Designing a minibinder against a bacterial HIT domain-containing protein

The binder covers an exposed strand near the C-terminal end of a bacterial HIT domain-containing protein, together with neighbouring loops. This surface mixes open backbone with aromatic, aliphatic and charged side chains. The binder has 89 residues, and in the starting model its second strand runs along the target's strand, with helices and loops touching the surface on either side.

Target sequence: MDQACLLCDPVRAGADLFRIQVWEDGLWRLSTTLFGAIPGFSYLEPKRHIPHLTDLDGPEAATFGPIMAKVTSALRAATGASLVYVYVFGGGIPHLHVHLAPHRDGDALNSDVIRGALTSEKLPSGATVMRSTEFPPRPEPELRAAADAIRAHLTS

Starting binder: MHVLIHVTKKIRGGRASSSSSISLEDVLVISGIDADDDDAAKEEALELLRENFPDTFEEADEVDVVVIDDEEASLDGFIQKANEYYDER

This is the structural model for those sequences.
């Protein structure tokens, strides 16, 4: 356990990062966001302080595939998503946390890796502008309902 | 000349956590700036963007401005750079 690591302390992580834990086993925990544009957006992280995917070893390495399959299936089923995008960003918190984004047809996060509305326009001066404006967060009750649904799927 | 602008708006209120790390990010690239040097390009870029997109800068906590090259200003380069800023979280 690293005392400086926010994710090593799930109570503090929930408060500071606006997340709620929806599932755990002996090695892994799954938390769902309470602030963001995608209901059911979740983070899968090992309980052990493993900074990066390249450091994954031991029983965590052995269980990663099965656990990914289990949690992504639960996310898809619970949210009605057509697929679940999986990526690892967040280098500012060096404790492995896999981003899991449920995706329904027409959702803004699709083929692009950015999390904002992408627009392009020409100004009166003749200059051109590309913008990525982060999507506004969904109401917290909607995000909590998604988290509750995910928890129910993983405890059934 | 091409100028990239990164605007950060820290989220305040909600739960009573003073250590919240949540923020909203906007990334802009403006092209077609004709200026004598990087500092002049940055100043013109901010002037144009504040005039045309005032909501973007309203209550901004941080505004970072950098001159970038043609490849960085392409659609693919822009998407890559925007994702790098989002990855910081």
């Amino acid at each position: 356990m690293d005392q400086a690591c926010l994710l090593c302390d799930p109570v503090r992580a929930g408060a500071d990062l606006f997340r709620i834990q929806v599932w755990e086993d002996g090695l892994w925990r799954l938390s769902t966001t309470l602030f963001g544009a995608i209901p059911g957006f979740s983070y899968l992280e090992p309980k052990r302080h493993i900074p990066h995917l390249t450091d994954l070893d031991g029983p965590e390495a052995a269980t990663f595939g099965p656990i990914m399959a289990k949690v992504t299936s639960a996310l898809r089923a619970a949210t009605g998503a057509s697929l679940v995008y999986v990526y690892v960003f967040g280098g500012g918190i060096p404790h492995l946390h896999v981003h899991l984004a449920p995706h329904r047809d027409g959702d803004a996060l699709n083929s692009d890796v950015i999390r904002g509305a992408l627009t392009s326009e020409k100004l009166p001066s003749g200059a051109t502008v590309m913008r990525s404006t982060e999507f506004p967060p969904r109401p917290e009750p909607e995000l909590r309902a998604a988290a509750d649904a995910i928890r129910a799927h993983l405890t059934s | 000349m091409h100028v990239l602008i990164h605007v950060t708006k820290k989220i305040r209120g909600g739960r009573a956590s003073s250590s919240s790390s949540i923020s909203l990010e906007d990334v802009l690239v403006i092209s077609g700036i004709d200026a004598d040097d990087d500092d002049a390009a940055k100043e013109e870029a901010l002037e144009l963007l504040r005039e045309n997109f005032p909501d973007t800068f309203e209550e901004a906590d941080e505004v970072d401005v950098v001159v970038i090259d043609d490849e960085e200003a392409s659609l693919d380069g822009f998407i890559q750079k925007a994702n790098e800023y989002y990855d910081e979280r």

Every structure and every effect on binding described here comes from computation, with nothing measured in the laboratory. Each round makes one or two substitutions in the parent, meaning the best design so far, and is judged against it.

1. What happens when binder Ser18 is changed to Asn? The substitution is predicted to be harmless, and the parent stays as it is. Position 18 lies in a loop, where neither serine nor asparagine keeps any lasting hold on the target. Exchanging one small polar side chain for another away from the contact surface probably gives the interface little to respond to.

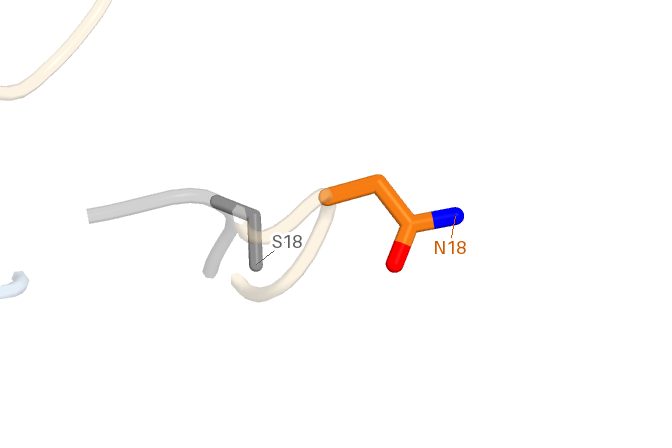
Ser18 to Asn, with no target residue near enough to draw; in the close-ups the old side chain is gray, the new one orange and target residues blue. Here and below, any dashes link polar atoms that lie close in one sampled model; the text follows the consensus of the predictions, so the two can differ.

2. How does the binder respond to Glu25 to Tyr together with Phe78 to Trp? The pair is predicted to be harmful and is dropped. Glu25, in the binder's second strand, uses its backbone to hydrogen bond with target Glu134, whereas tyrosine loses that bonding and only grazes Ser132 and Glu134. In the second helix, Trp78 meets the same target residues as the phenylalanine: Leu118, Met130, Arg131 and Ser132. Binder Val29 loses its side-chain contact with target Met130, however. Weaker strand pairing or crowding by the larger ring could be responsible.

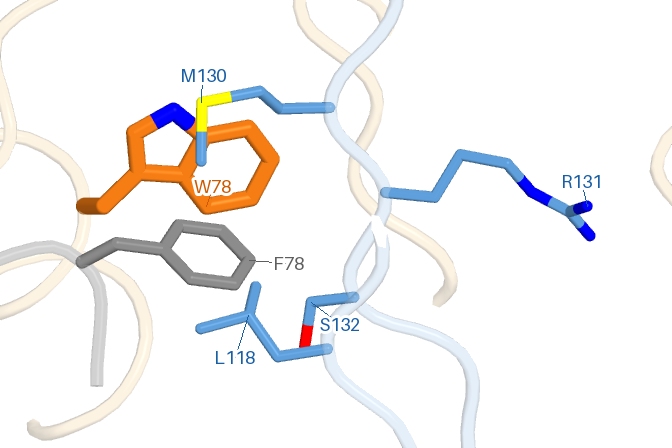
Phe78 to Trp, shown with target Leu118, Met130, Arg131 and Ser132.

3. What does Asn83 to Tyr do in the binder's second helix? It is predicted to be harmless, with no gain that would replace the parent. The asparagine only brushes target Val113 and Ile114, while the longer tyrosine rests against target Phe89 and hydrogen bonds to the backbone of Asp112. Meanwhile binder Asp87 loses its backbone bond to target Gly90, so the gains and the loss may cancel.

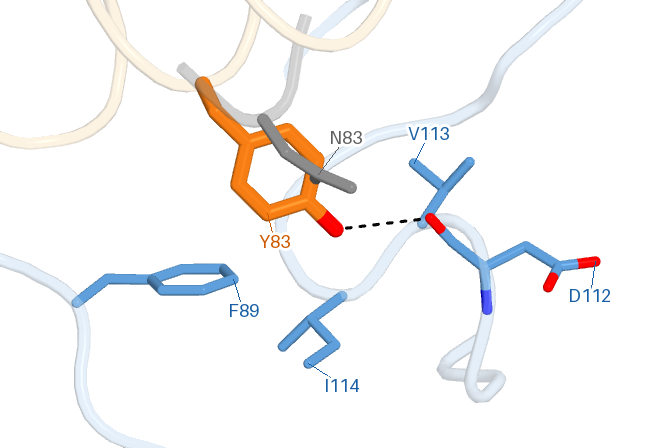
Asn83 to Tyr, with target Phe89, Asp112, Val113 and Ile114.

4. Does Leu28 to Ile make a difference in the binder's second strand? This exchange is predicted to be harmless, and the parent is retained. Both isomers lie against target Arg131, whose long side chain offers a hydrocarbon surface as well as a charge. Binder Asp26 gains a salt bridge to that arginine, while binder Ile30 and Leu49 lose touch with target Ala127 and Val129, respectively. The contacts appear to be redistributed without net benefit.

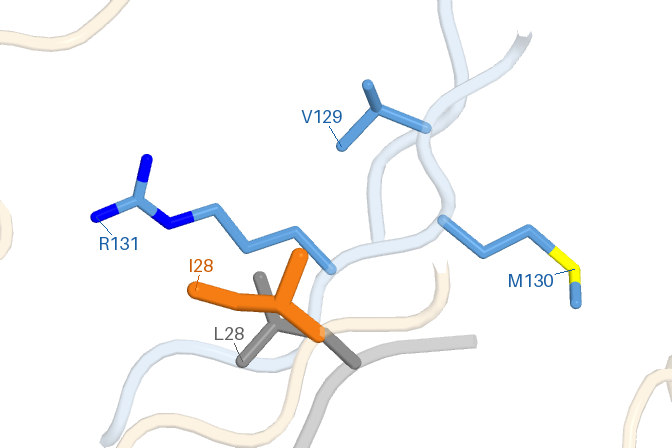
Leu28 to Ile beside target Val129, Met130 and Arg131.

5. What comes of combining Asn52 to Ile with Arg89 to Gln? Together they are predicted to be harmless, and neither is carried forward. Position 52, in the binder's first helix, touches target Leu123 with either side chain. At the binder's C-terminus, Arg89 forms a salt bridge with target Glu134 but also sits near the positive charge of target Arg115. Glutamine gives up both attraction and repulsion, which may offset each other, and makes only glancing contacts.

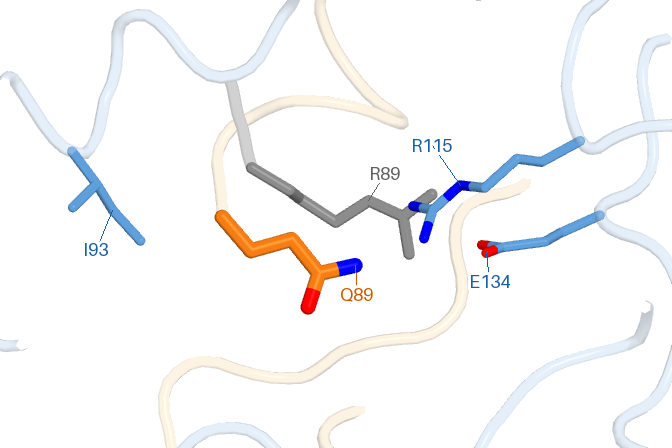
Arg89 to Gln, with target Ile93, Arg115 and Glu134.

6. How does Glu25 to Ser fare? The substitution is predicted to be helpful, and this design becomes the parent. Serine preserves the backbone hydrogen bonding to target Glu134, so the direct contacts do not explain the gain. One plausible reading is that it removes a negative charge near the target's glutamate while staying small enough to leave the strands paired. Tyrosine also removed the charge in round 2, but that design lost the pairing here.

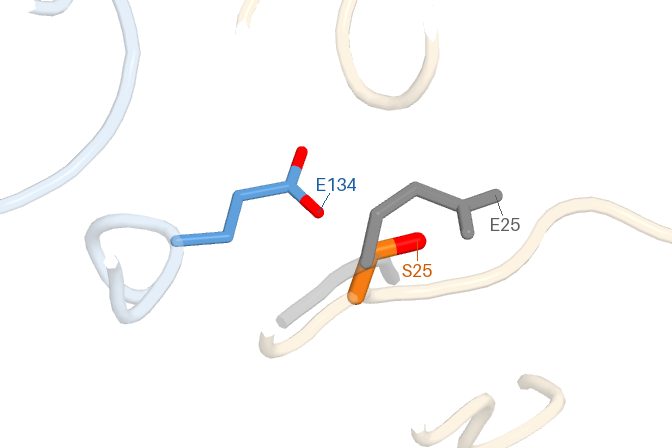
Glu25 to Ser next to target Glu134.

7. What follows from Phe78 to Tyr and Ala82 to Glu, both in the binder's second helix? The combination is predicted to be harmful, so it is set aside. Tyr78 hydrogen bonds to the backbone of target Ser132 and still touches Leu118, but loses the phenylalanine's contacts with Met130 and Arg131. Ala82 scarcely reaches target Ser132, whereas glutamate bonds to it and leans against Arg115. Binder Ile79 and Asn83 also lose contacts. The new hydrogen bonds may not repay the lost packing and the cost of taking polar groups out of water.

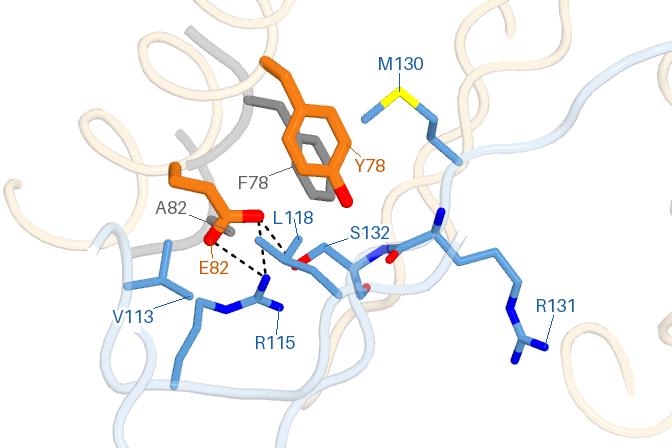
Phe78 to Tyr and Ala82 to Glu, with target Val113, Arg115, Leu118, Met130, Arg131 and Ser132.

8. How do Ser25 to Val and Leu28 to His affect the binder's second strand? They are predicted to be harmful as a pair, and the parent stands. His28 lies against target Arg131 just as leucine does. Val25 no longer bonds to target Glu134, and its backbone bonds to Arg115 instead. Valine normally suits strands, but here the local pairing is disturbed, which may account for the result. A contribution from the histidine cannot be excluded.

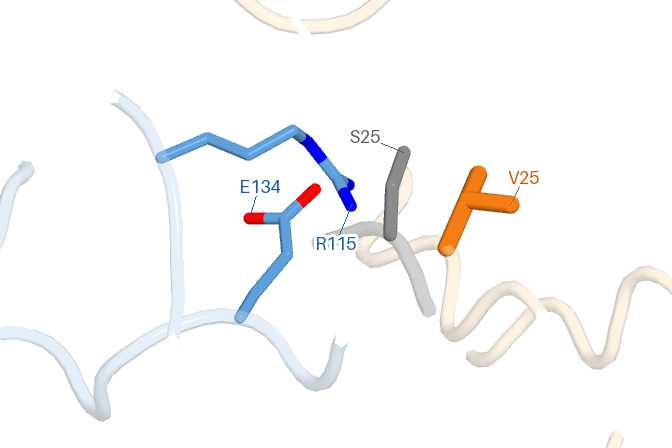
Ser25 to Val, with target Arg115 and Glu134.

9. What is the effect of Ile30 to Gln, farther along that strand? It is predicted to be harmful and is not kept. The isoleucine sits against the nonpolar side chains of target Ala127 and Val129, while glutamine leaves them and only skims Ser125. The binder also settles differently on the target: binder Ser17 now pairs with target Glu134, and binder Ile22 and Leu24 lose contact with target Phe35. This suggests that a hydrophobic side chain at position 30 helps hold the strands in register.

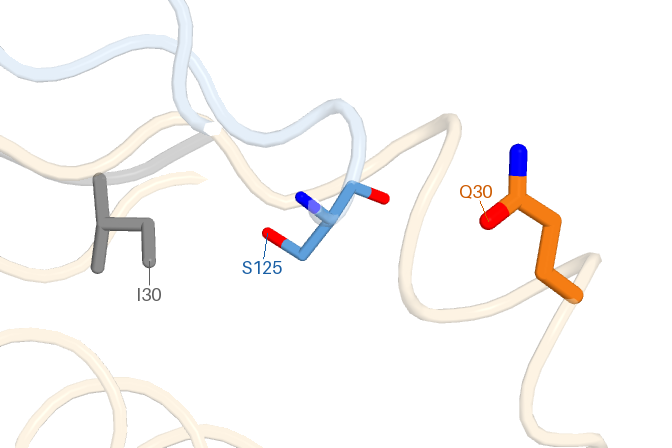
Ile30 to Gln near target Ser125, with the old binder laid onto the new pose.

10. What if binder Leu28 is changed to Ala? The substitution is predicted to be harmless, and the parent is unchanged. Alanine gives up the leucine's packing against target Arg131 and is left only faintly in touch with Val129, Met130 and Arg131. With isoleucine also tolerated, the side chain here seems to contribute little, even though it lies within the paired strand.

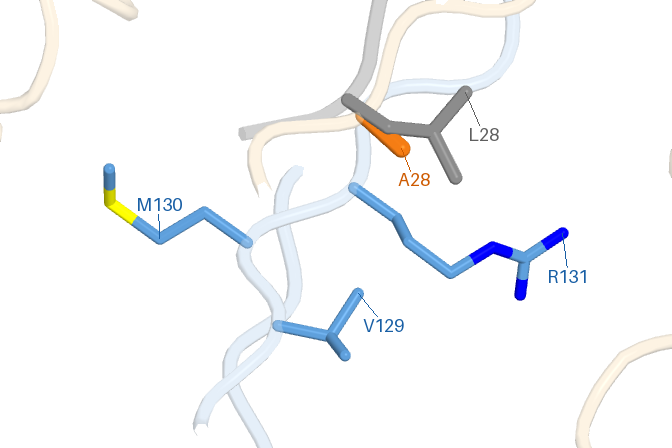
Leu28 to Ala, with target Val129, Met130 and Arg131.

11. What results from Thr56 to Val along with Arg89 to Met? The pair is predicted to be helpful, and both substitutions enter the new parent. In a binder loop, Val56 replaces the threonine's hydrogen bond to target Arg131 with nonpolar contact, and binder Asp26 and Asp55 gain salt bridges to that arginine. Met89 gives up the salt bridge to target Glu134 and escapes the repulsion from Arg115. It nestles against target Leu17 and Ile93, with its backbone bonding to Arg19 and His97. Since the glutamine design in round 5 gained nothing, hydrophobic contact may matter more than removing the charge, although Val56 could share the credit.

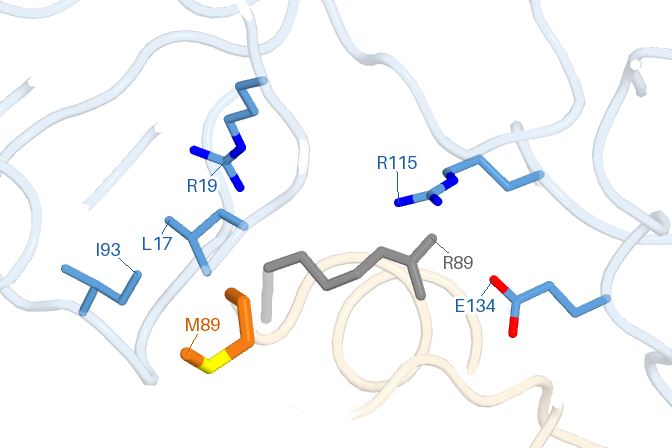
Arg89 to Met, with target Leu17, Arg19, Ile93, Arg115 and Glu134.

12. How does the design respond to Ser18 to His with Met89 to Arg? These substitutions are predicted to be harmful together, and the parent keeps its serine and methionine. His18 reaches target Phe18, where the serine only brushed Asp16. Arg89 touches target Phe35 and regains the salt bridge to Glu134, but it again lies near Arg115 and abandons Leu17 and Ile93. Binder Asp87 also loses its backbone bond to target Gly90. This supports a preference for methionine at the terminus, though the histidine prevents a clean comparison.

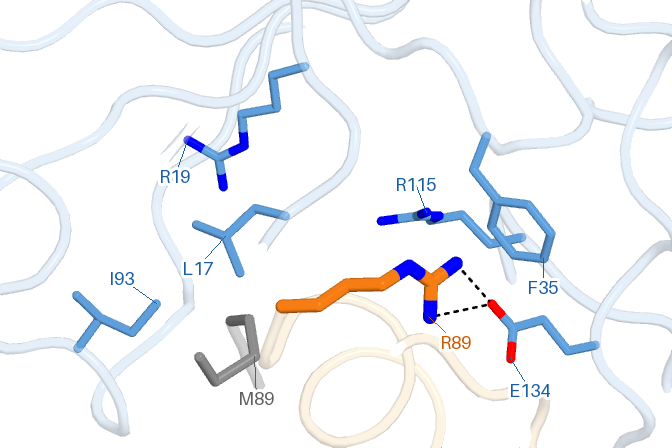
Met89 to Arg, with target Leu17, Arg19, Phe35, Ile93, Arg115 and Glu134.

13. What does Ile22 to Pro do in the loop leading into the binder's second strand? It is predicted to be helpful, and the proline design takes over as parent. Both residues rest against target Phe18 and Phe35, so no new contact accounts for the improvement. Proline often fits well against aromatic rings, and its restricted backbone may hold the loop in a suitable shape.

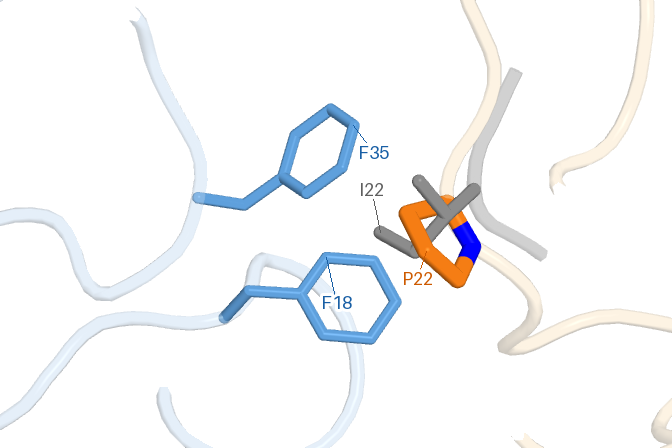
Ile22 to Pro beside target Phe18 and Phe35.

14. What about Leu24 to Pro combined with Phe78 to Leu? This pair is predicted to be very harmful and is discarded. Binder Leu24 touches target Phe35, Glu134 and Pro137, and proline keeps only Glu134. Proline also lacks a backbone amide hydrogen and generally fits strands poorly. In the helix, Leu78 retains target Met130, Arg131 and Ser132 but no longer reaches Leu118. Packing thins at separate sites, and either substitution or both could cause the large drop.

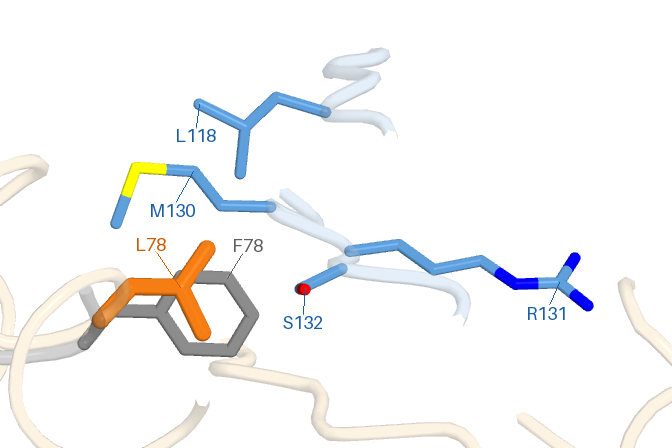
Phe78 to Leu, with target Leu118, Met130, Arg131 and Ser132.

15. How does Phe53 to Tyr turn out in the loop after the binder's first helix? It is predicted to be harmless, leaving the parent in place. The phenylalanine contacts target Glu121, Leu123 and Val129. Tyrosine adds a hydrogen bond to Glu121 and exchanges Leu123 for Arg131. The site seems to accept either ring, perhaps because the new bond merely replaces bonds to water.

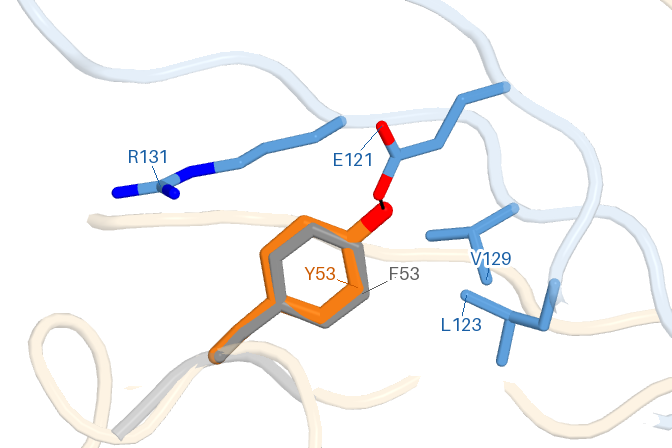
Phe53 to Tyr, with target Glu121, Leu123, Val129 and Arg131.

The best design overall is the one from round 13, carrying Glu25 to Ser, Thr56 to Val, Arg89 to Met and Ile22 to Pro. It is predicted to bind far better than the starting design, and its interface is modelled with confidence.

Final binder: MHVLIHVTKKIRGGRASSSSSPSLSDVLVISGIDADDDDAAKEEALELLRENFPDVFEEADEVDVVVIDDEEASLDGFIQKANEYYDEM

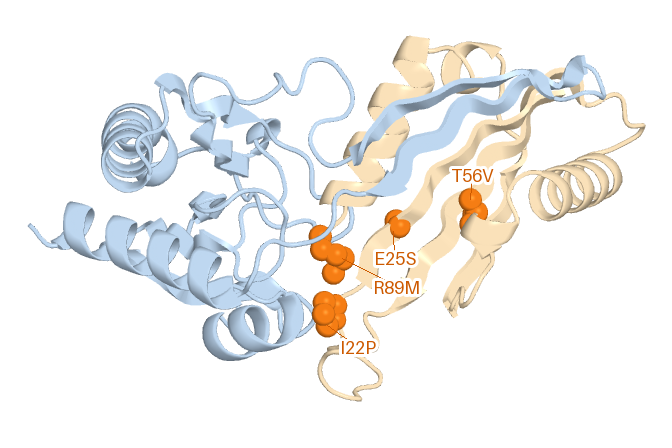
The whole final complex, with the target pale blue, the binder pale orange and the side chains that differ from the start as orange spheres.

What does this target want from a binder? The predictions favor a strand whose backbone, at binder positions 25, 27, 29 and 31, pairs with target Glu134, Ser132, Met130 and Thr128. Small, uncharged serine suits position 25, and hydrophobic isoleucine at 30 covers target Ala127 and Val129. Proline at 22 and leucine at 24 serve the aromatic patch around target Phe35. Position 28 has more freedom, and 53 accepts phenylalanine or tyrosine.

Around that strand, the models favor keeping binder Phe78 against target Leu118 and Met130, with Tyr86 and Asp87 bonding to the target farther along the helix. They also favor Val56 and acidic residues beside target Arg131, together with a terminal methionine reaching target Leu17 and Ile93. The clearest thing to avoid is glutamine at binder position 30. Tyrosine or valine at 25, proline at 24, glutamate at 82, replacements for Phe78 and a return to arginine at 89 also call for caution, although each is predicted to be harmful only as part of a pair.